Side-chain preferences of a minibinder against ribosomal protein uL10

The starting design is an 82-residue helical minibinder that rests mainly through its first and fourth helices on the large ribosomal subunit protein uL10. All structures and effects on binding described here are computed, not measured.

Target sequence: MPTPQKIEIVNELTQKFQNSSGIYFTRYSGMNVAQATELRKQFRESDVSYFVSKNTLTKIAANNAGFEDKLDELLSGQIGIAYVSGDPTAPARVIKNFEKENKNATLEVVGLVFEGEICSAEKYKELADLPSRDALLSMFVGALNQPMSKLVGTLSGAMSELSGVLTSLKENKS

Starting binder: SIRLRYYLRVFREVPPVSPEVDKKIEKIAEEFDDELEENAGDPKKQIKTFNKYSKKVDKLFAKEYQKRVKVLLFVMLINALQ

Structure prediction before any mutation:
């Protein structure tokens, strides 16, 4: 019989899976306490929830959220879960930066759920190179406030000029 | 691609359009993204692709949507050029 505590954990996980913009399943090795603390700090600073849960409870929650048993093969070994409801690219950047700064530890992405769909884990590398949600939204709004002739005119310039256009669009929002 | 899905997710935070218009946006953005990838590393061809699809937007969309669709393609181009 499941305990009240296990039922509550499953319900909380189910809600996270249903409301996520991104879920990253990670497997780690060779990480000391200081590195784990720094990783959790970097996730927290990017508004990413990073937690560990028992795989059996996670499988139940994934089934409740409509993934059925499709995640079951990913959920073996020591799994940390990075969850975000806002910017689905943020966990990818944190993971990439952490791996770059901590060569003696591994933080492997073994599963990725993006916008409710299960994706190949290696696609997190693409997401890590994309602009943040706020940066991308600022580009859209900034460009909408410019005449199309001005936007097209800047495309004839050099690459450094194109970089300047992106910076200008972001700054016009502030 | 996952990049395209992300761009569309953020773009849809701008005031919504009808489901019929949204499907047209998704289709043209997918075609544009595929051609940008085919021409990866060739900025001149990618800019020509943008101009081509900008004209397609004029033909396929009512005037009230033309600018916002062109802006979506423009932002996709700028990020591809980096």
């Amino acid at each position: 019989m499941p305990t009240p505590q296990k039922i509550e954990i499953v319900n909380e996980l189910t809600q996270k899976f249903q409301n996520s913009s991104g879920i990253y399943f990670t497997r780690y090795s060779g990480m000391n306490v200081a590195q784990a603390t720094e990783l959790r700090k970097q996730f927290r600073e990017s508004d990413v929830s990073y937690f560990v849960s028992k795989n059996t409870l996670t499988k139940i929650a994934a089934n409740n959220a409509g993934f059925e048993d499709k995640l079951d093969e990913l959920l073996s070994g020591q799994i940390g879960i990075a969850y975000v409801s806002g910017d689905p690219t943020a966990p990818a950047r944190v993971i990439k930066n952490f791996e770059k700064e901590n060569k003696n530890a591994t933080l492997e992405v073994v599963g990725l759920v993006f916008e409710g769909e299960i994706c190949s884990a290696e696609k997190y590398k693409e997401l890590a190179d994309l602009p943040s949600r706020d940066a991308l939204l600022s580009m859209f709004v900034g460009a909408l406030n410019q005449p199309m002739s001005k936007l097209v005119g800047t495309l004839s310039g050099a690459m450094s000029e194109l970089s300047g256009v992106l910076t200008s669009l972001k700054e016009n929002k502030s | 691609s996952i990049r395209l899905r992300y761009y569309l997710r953020v773009f849809r935070e701008v005031p919504p359009v009808s489901p019929e218009v949204d499907k047209k946006i998704e289709k043209i953005a997918e075609e544009f993204d595929d051609e940008l990838e085919e021409n990866a590393g060739d900025p001149k061809k990618q800019i020509k692709t943008f101009n081509k699809y900008s004209k397609k937007v004029d033909k396929l969309f009512a005037k009230e949507y033309q600018k916002r669709v062109k802006v979506l393609l423009f932002v996709m181009l700028i990020n591809a050029l980096q």

Binder helix 1 sets Tyr6 among target Pro88, Phe114, Leu130 and Leu136, with salt bridges nearby. Helix 4 follows a largely hydrophobic stretch that includes target Phe140, Leu144 and Leu155, and helix 3 also reaches that last residue. All mutations are in the binder.

1. The first mutant combines p.Arg9Trp and p.Arg68Ala. In helix 1, Arg9 pairs with target Glu115 but lies near positively charged target Arg133; in helix 4, Arg68 only grazes target Leu144. Predicted affinity increases, and the mutant becomes the running best. Trp9 contacts target Ser21, Pro88, Phe114 and Arg133 and hydrogen-bonds to Glu115, although binder Glu13 loses its salt bridge. Relief of charge repulsion may help, but neither mutation is tested alone.

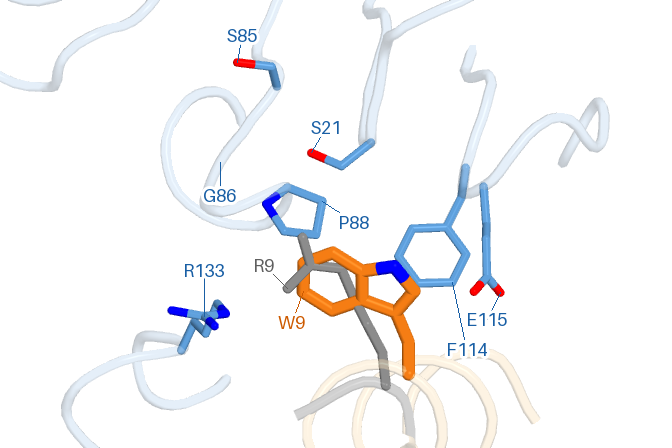
The p.Arg9Trp site, with the old side chain gray, the new one orange, and target residues including Pro88, Glu115 and Arg133 blue. The close-ups each come from a single predicted structure, whose polar contacts are dashed; the text counts only contacts that most of the models share.

2. Next come p.Tyr6Asn, p.Val10Leu and p.Ala68Gly. Tyr6 hydrogen-bonds to the target backbone at Pro131 and Arg133, Val10 meets target Leu136 and Leu137, and Ala68 is peripheral. The calculation strongly disfavors the set. No reliable bound arrangement emerges; losing the tyrosine ring is a plausible cause, though glycine may also destabilize helix 4.

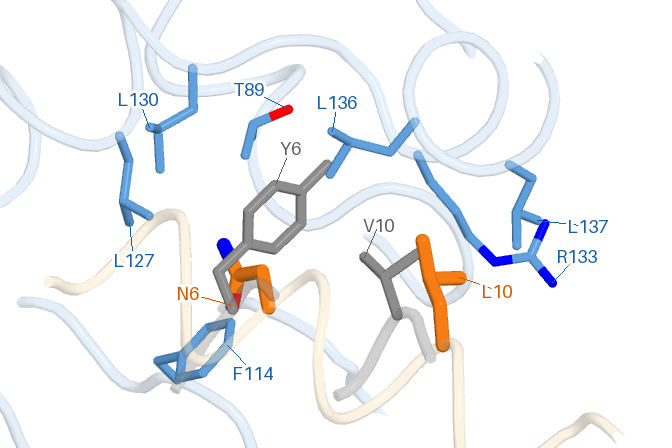
Mutations p.Tyr6Asn and p.Val10Leu, overlaid on the earlier pose near target Phe114, Leu130 and Leu136.

3. This mutant carries p.Trp9Asp and p.Asn79Phe. Trp9 lies against target Pro88 and Glu115, while Asn79, in helix 4, touches target Pro131. The pair is predicted to be highly deleterious. The binder cannot be placed with confidence. Aspartate might repel target Glu115, but the bulky phenylalanine could also contribute.

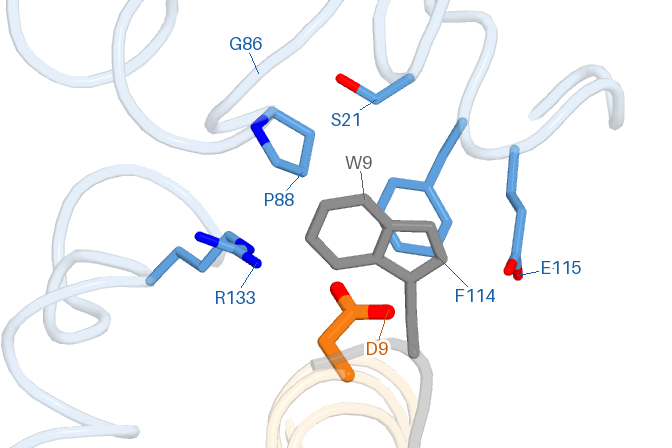
Mutation p.Trp9Asp, overlaid on the earlier pose beside target Pro88, Glu115 and Arg133.

4. Mutations p.Phe11Val, p.Val14Tyr and p.Lys67Leu alter both main helices. Phe11 and Val14 touch target Phe140, and Lys67 hydrogen-bonds to the backbone of target Leu144 and Gln146. Predicted affinity decreases sharply. No dependable complex is available to separate the causes, although a leucine side chain cannot donate hydrogen bonds as lysine does.

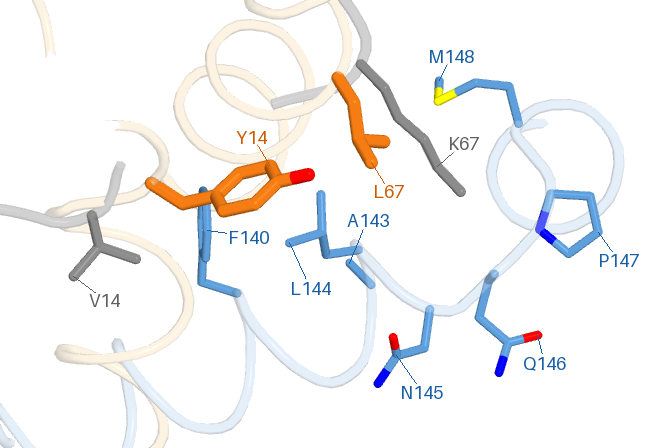
Mutations p.Lys67Leu and p.Val14Tyr, superposed on the earlier pose with target Phe140, Leu144 and Gln146.

5. Here p.Arg3Leu accompanies p.Ile47Val. Arg3, early in helix 1, forms a salt bridge with target Glu126; Ile47, in helix 3, contacts target Leu155 and Met159. The combination is computed to be very unfavorable. Its placement is uncertain, so the lost charge pair and shorter hydrophobic side chain are only candidate explanations.

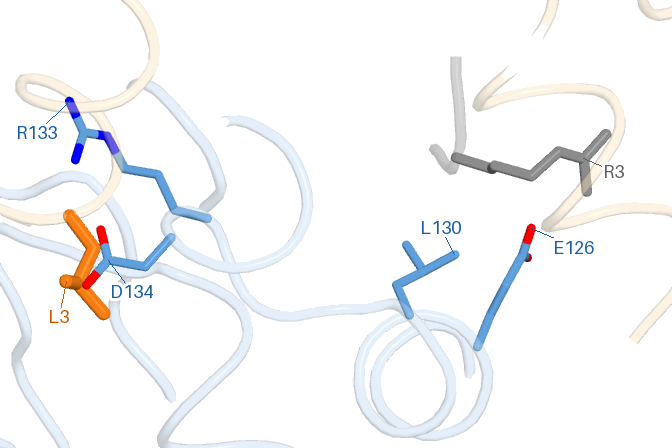
Mutation p.Arg3Leu, superposed on the earlier pose near target Glu126 and Leu130.

6. The single mutation p.Trp9Met replaces the ring lying between target Ser21, Pro88, Phe114, Glu115 and Arg133. It is predicted to be beneficial and joins the running best. Met9 touches only target Pro88 and Glu115, while binder Glu13 regains its salt bridge to target Arg133 and Tyr6 its backbone bond to target Ser132. A slimmer, flexible side chain may let its neighbors settle better.

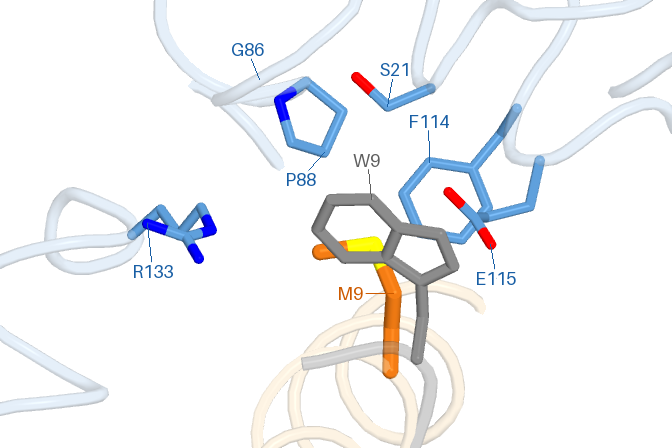
Mutation p.Trp9Met among target Pro88, Phe114, Glu115 and Arg133.

7. Two aromatic residues change in p.Tyr6Phe and p.Phe74Ile. Tyr6 bonds to the target backbone from Pro131 to Arg133, and Phe74, in helix 4, rests on target Leu151 and Leu155. The mutant is predicted to diminish binding greatly. The binder shifts, and neither new residue keeps a stable contact. Loss of the hydroxyl, the helix 4 ring or both may be responsible.

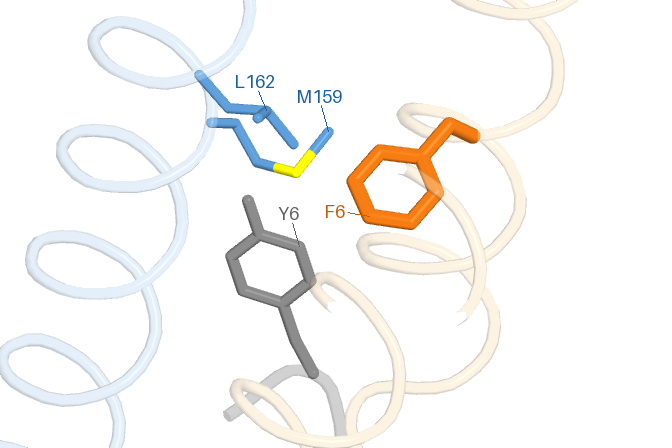
Mutation p.Tyr6Phe, with the old binder overlaid on the new pose and target Met159 and Leu162 drawn.

8. The next set is p.Ile47Met, p.Phe50Leu and p.Val75Tyr. In helix 3, Ile47 meets target Met159 and Phe50 meets target Leu155; in helix 4, Val75 contacts target Met139 and Phe140. The calculation heavily disfavors this set. In a shifted complex, Met47 keeps its partner, Leu50 scarcely reaches its own, and Tyr75 retains only target Met139. Tyrosine may be too large here, though its effect is not isolated.

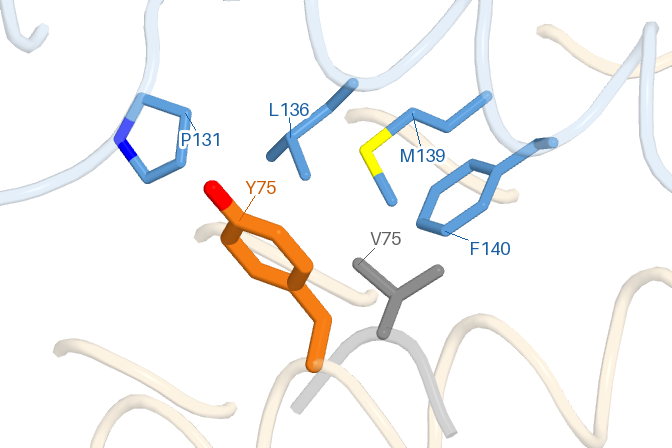
Mutation p.Val75Tyr beside target Pro131, Met139 and Phe140.

9. Mutation p.Val14Ala trims a helix 1 residue that touches target Leu144. Predicted affinity decreases. Ala14 makes no lasting contact, suggesting that a methyl group is too short to reach this hydrophobic surface.

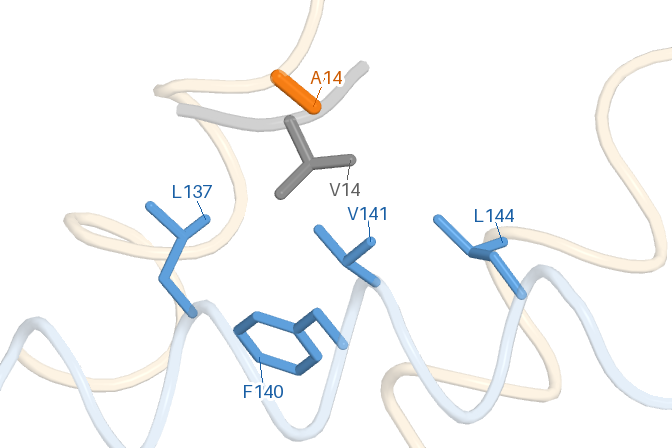
Mutation p.Val14Ala with target Phe140, Val141 and Leu144.

10. Mutation p.Lys67Arg exchanges the basic residue that bonds to the backbone of target Leu144 and Gln146. It is computed to be strongly unfavorable. Arg67 bonds to the backbone of target Ala143 and Gln146 but lacks lysine's packing against Leu144 and Met148, and binder Lys70 also loses target Met148. Shape appears to matter even when charge is conserved.

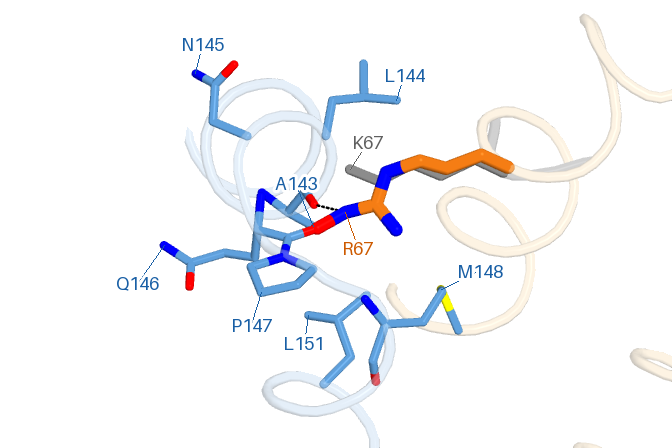
Mutation p.Lys67Arg near target Ala143, Leu144, Gln146 and Met148.

11. This mutant combines p.Arg3Met, p.Met9Trp and p.Ala68Arg. Arg3 now contacts only target Leu130, Met9 meets target Pro88 and Glu115, and Ala68 brushes target Leu144. The result is predicted to be deleterious. Positions 3 and 68 keep their contacts, while Trp9 spreads across more of the target. The outcome agrees with the earlier preference for Met9, so a broader footprint need not help.

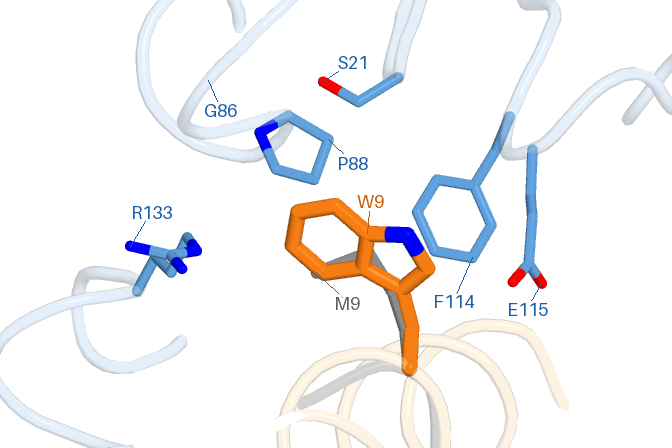
Mutation p.Met9Trp among target Ser21, Pro88, Glu115 and Arg133.

12. Mutations p.Arg5Val and p.Ile47Phe come together. Arg5, in helix 1, bonds to the backbone of target Phe114 and pairs with target Glu117; Ile47 touches target Met159. Predicted affinity decreases steeply. The model finds no trustworthy placement, perhaps because valine lacks arginine's polar groups or because phenylalanine crowds the helix 3 contact.

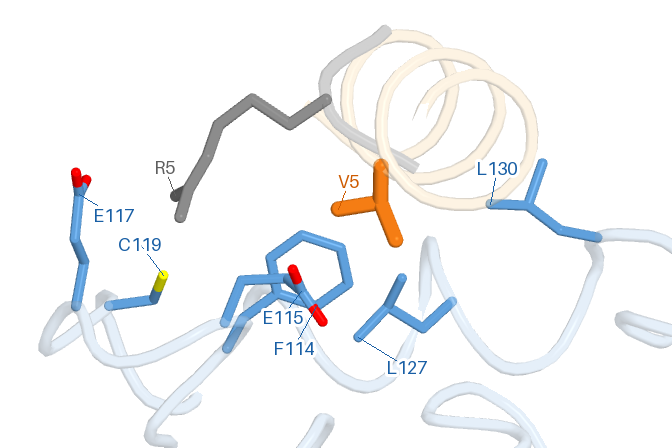
Mutation p.Arg5Val, overlaid on the earlier pose near target Phe114 and Glu117.

13. Mutation p.Glu13Trp replaces the helix 1 salt-bridge partner of target Arg133. It is strongly disfavored by the calculation. Trp13 finds no steady partner, the binder moves, and its Ile2, Arg5 and Tyr6 lose some interactions. The charge pair may help position helix 1, although mutant 1 manages without it, so tryptophan's bulk may matter too.

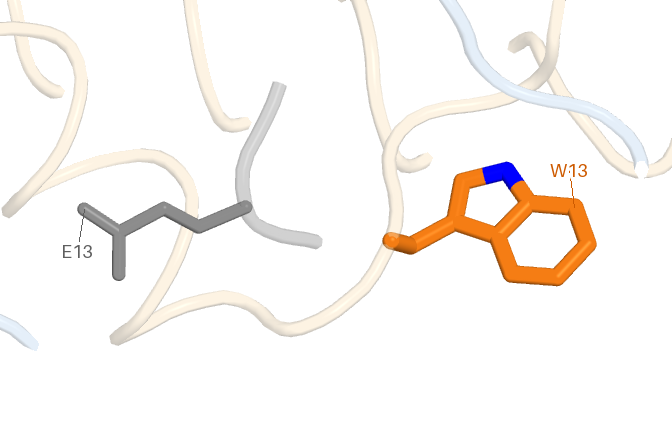
Mutation p.Glu13Trp, with the old binder overlaid on the new pose and no target residue close enough to draw.

14. Mutation p.Met9Ser puts a small polar residue where methionine meets target Pro88 and Glu115. It is predicted to diminish binding. Ser9 hydrogen-bonds to target Glu115, which apparently does not repay the lost nonpolar packing.

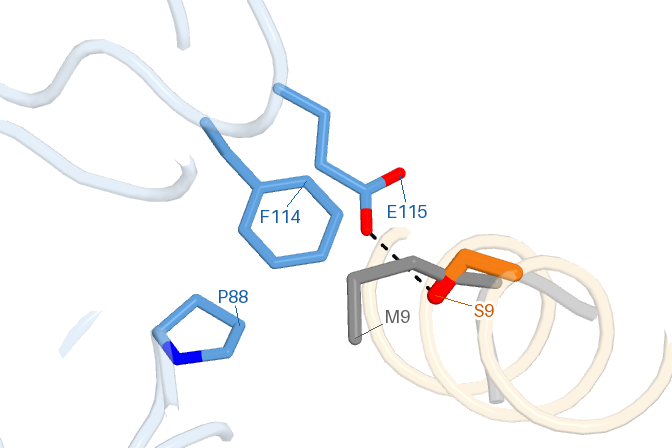
Mutation p.Met9Ser beside target Pro88, Phe114 and Glu115.

15. This mutant brings together p.Arg3Met, p.Pro15Phe and p.Val75Ile. Arg3 touches target Leu130, loop residue Pro15 has no stable partner, and Val75 meets target Met139 and Phe140. The set is computed to be favorable and becomes the running best. Met3 and Ile75 keep the same partners, and Phe15 gains none. Binder Val14 reaches target Val141, while binder Phe50, Val71 and Asn79 lose contacts. These changes do not clearly explain the gain, and no single mutation can be credited.

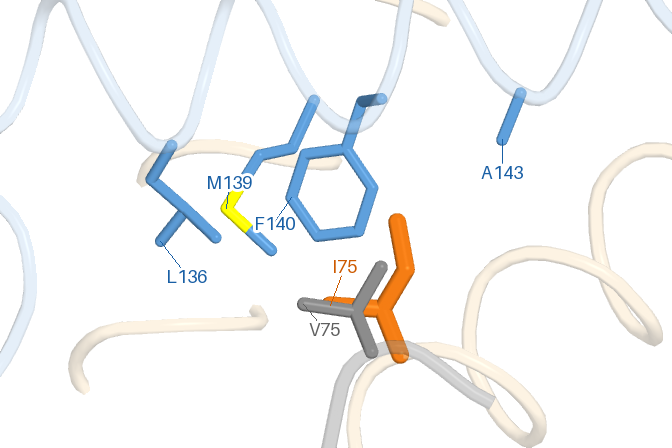
Mutation p.Val75Ile near target Leu136, Met139, Phe140 and Ala143.

Mutant 15 is the best overall, with a confidently modelled interface and predicted binding far better than that of the start. It carries p.Arg3Met, p.Arg9Met, p.Pro15Phe, p.Arg68Ala and p.Val75Ile.

Final binder: SIMLRYYLMVFREVFPVSPEVDKKIEKIAEEFDDELEENAGDPKKQIKTFNKYSKKVDKLFAKEYQKAVKVLLFIMLINALQ

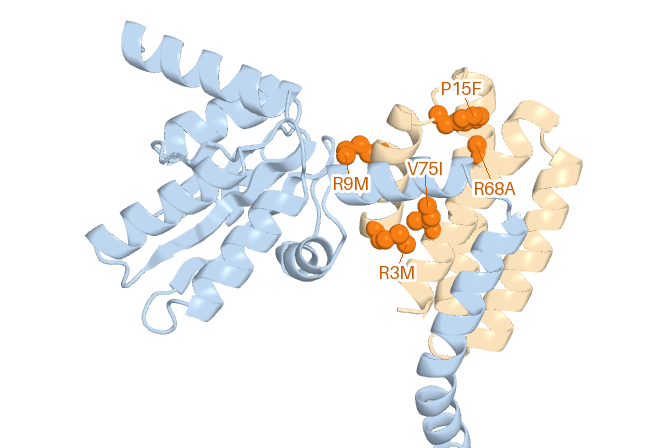
The whole final complex, with the target pale blue, the binder pale orange, and side chains that differ from the start as orange spheres.

Against uL10, the predictions favor a hydrophobic face positioned by a few polar interactions. Single mutations give the clearest preferences: methionine over tryptophan or serine at binder position 9, glutamate over tryptophan at 13, valine over alanine at 14, and lysine over arginine at 67. Combined mutations suggest, less firmly, keeping binder Arg5 and Tyr6 for their packing and bonds to the target backbone, Ile47 and Phe74 against target Leu155, and a branched aliphatic residue at 75 against target Met139 and Phe140. The calculations generally disfavor shortening these hydrophobic side chains, removing the polar anchors, or placing large rings where compact residues already fit.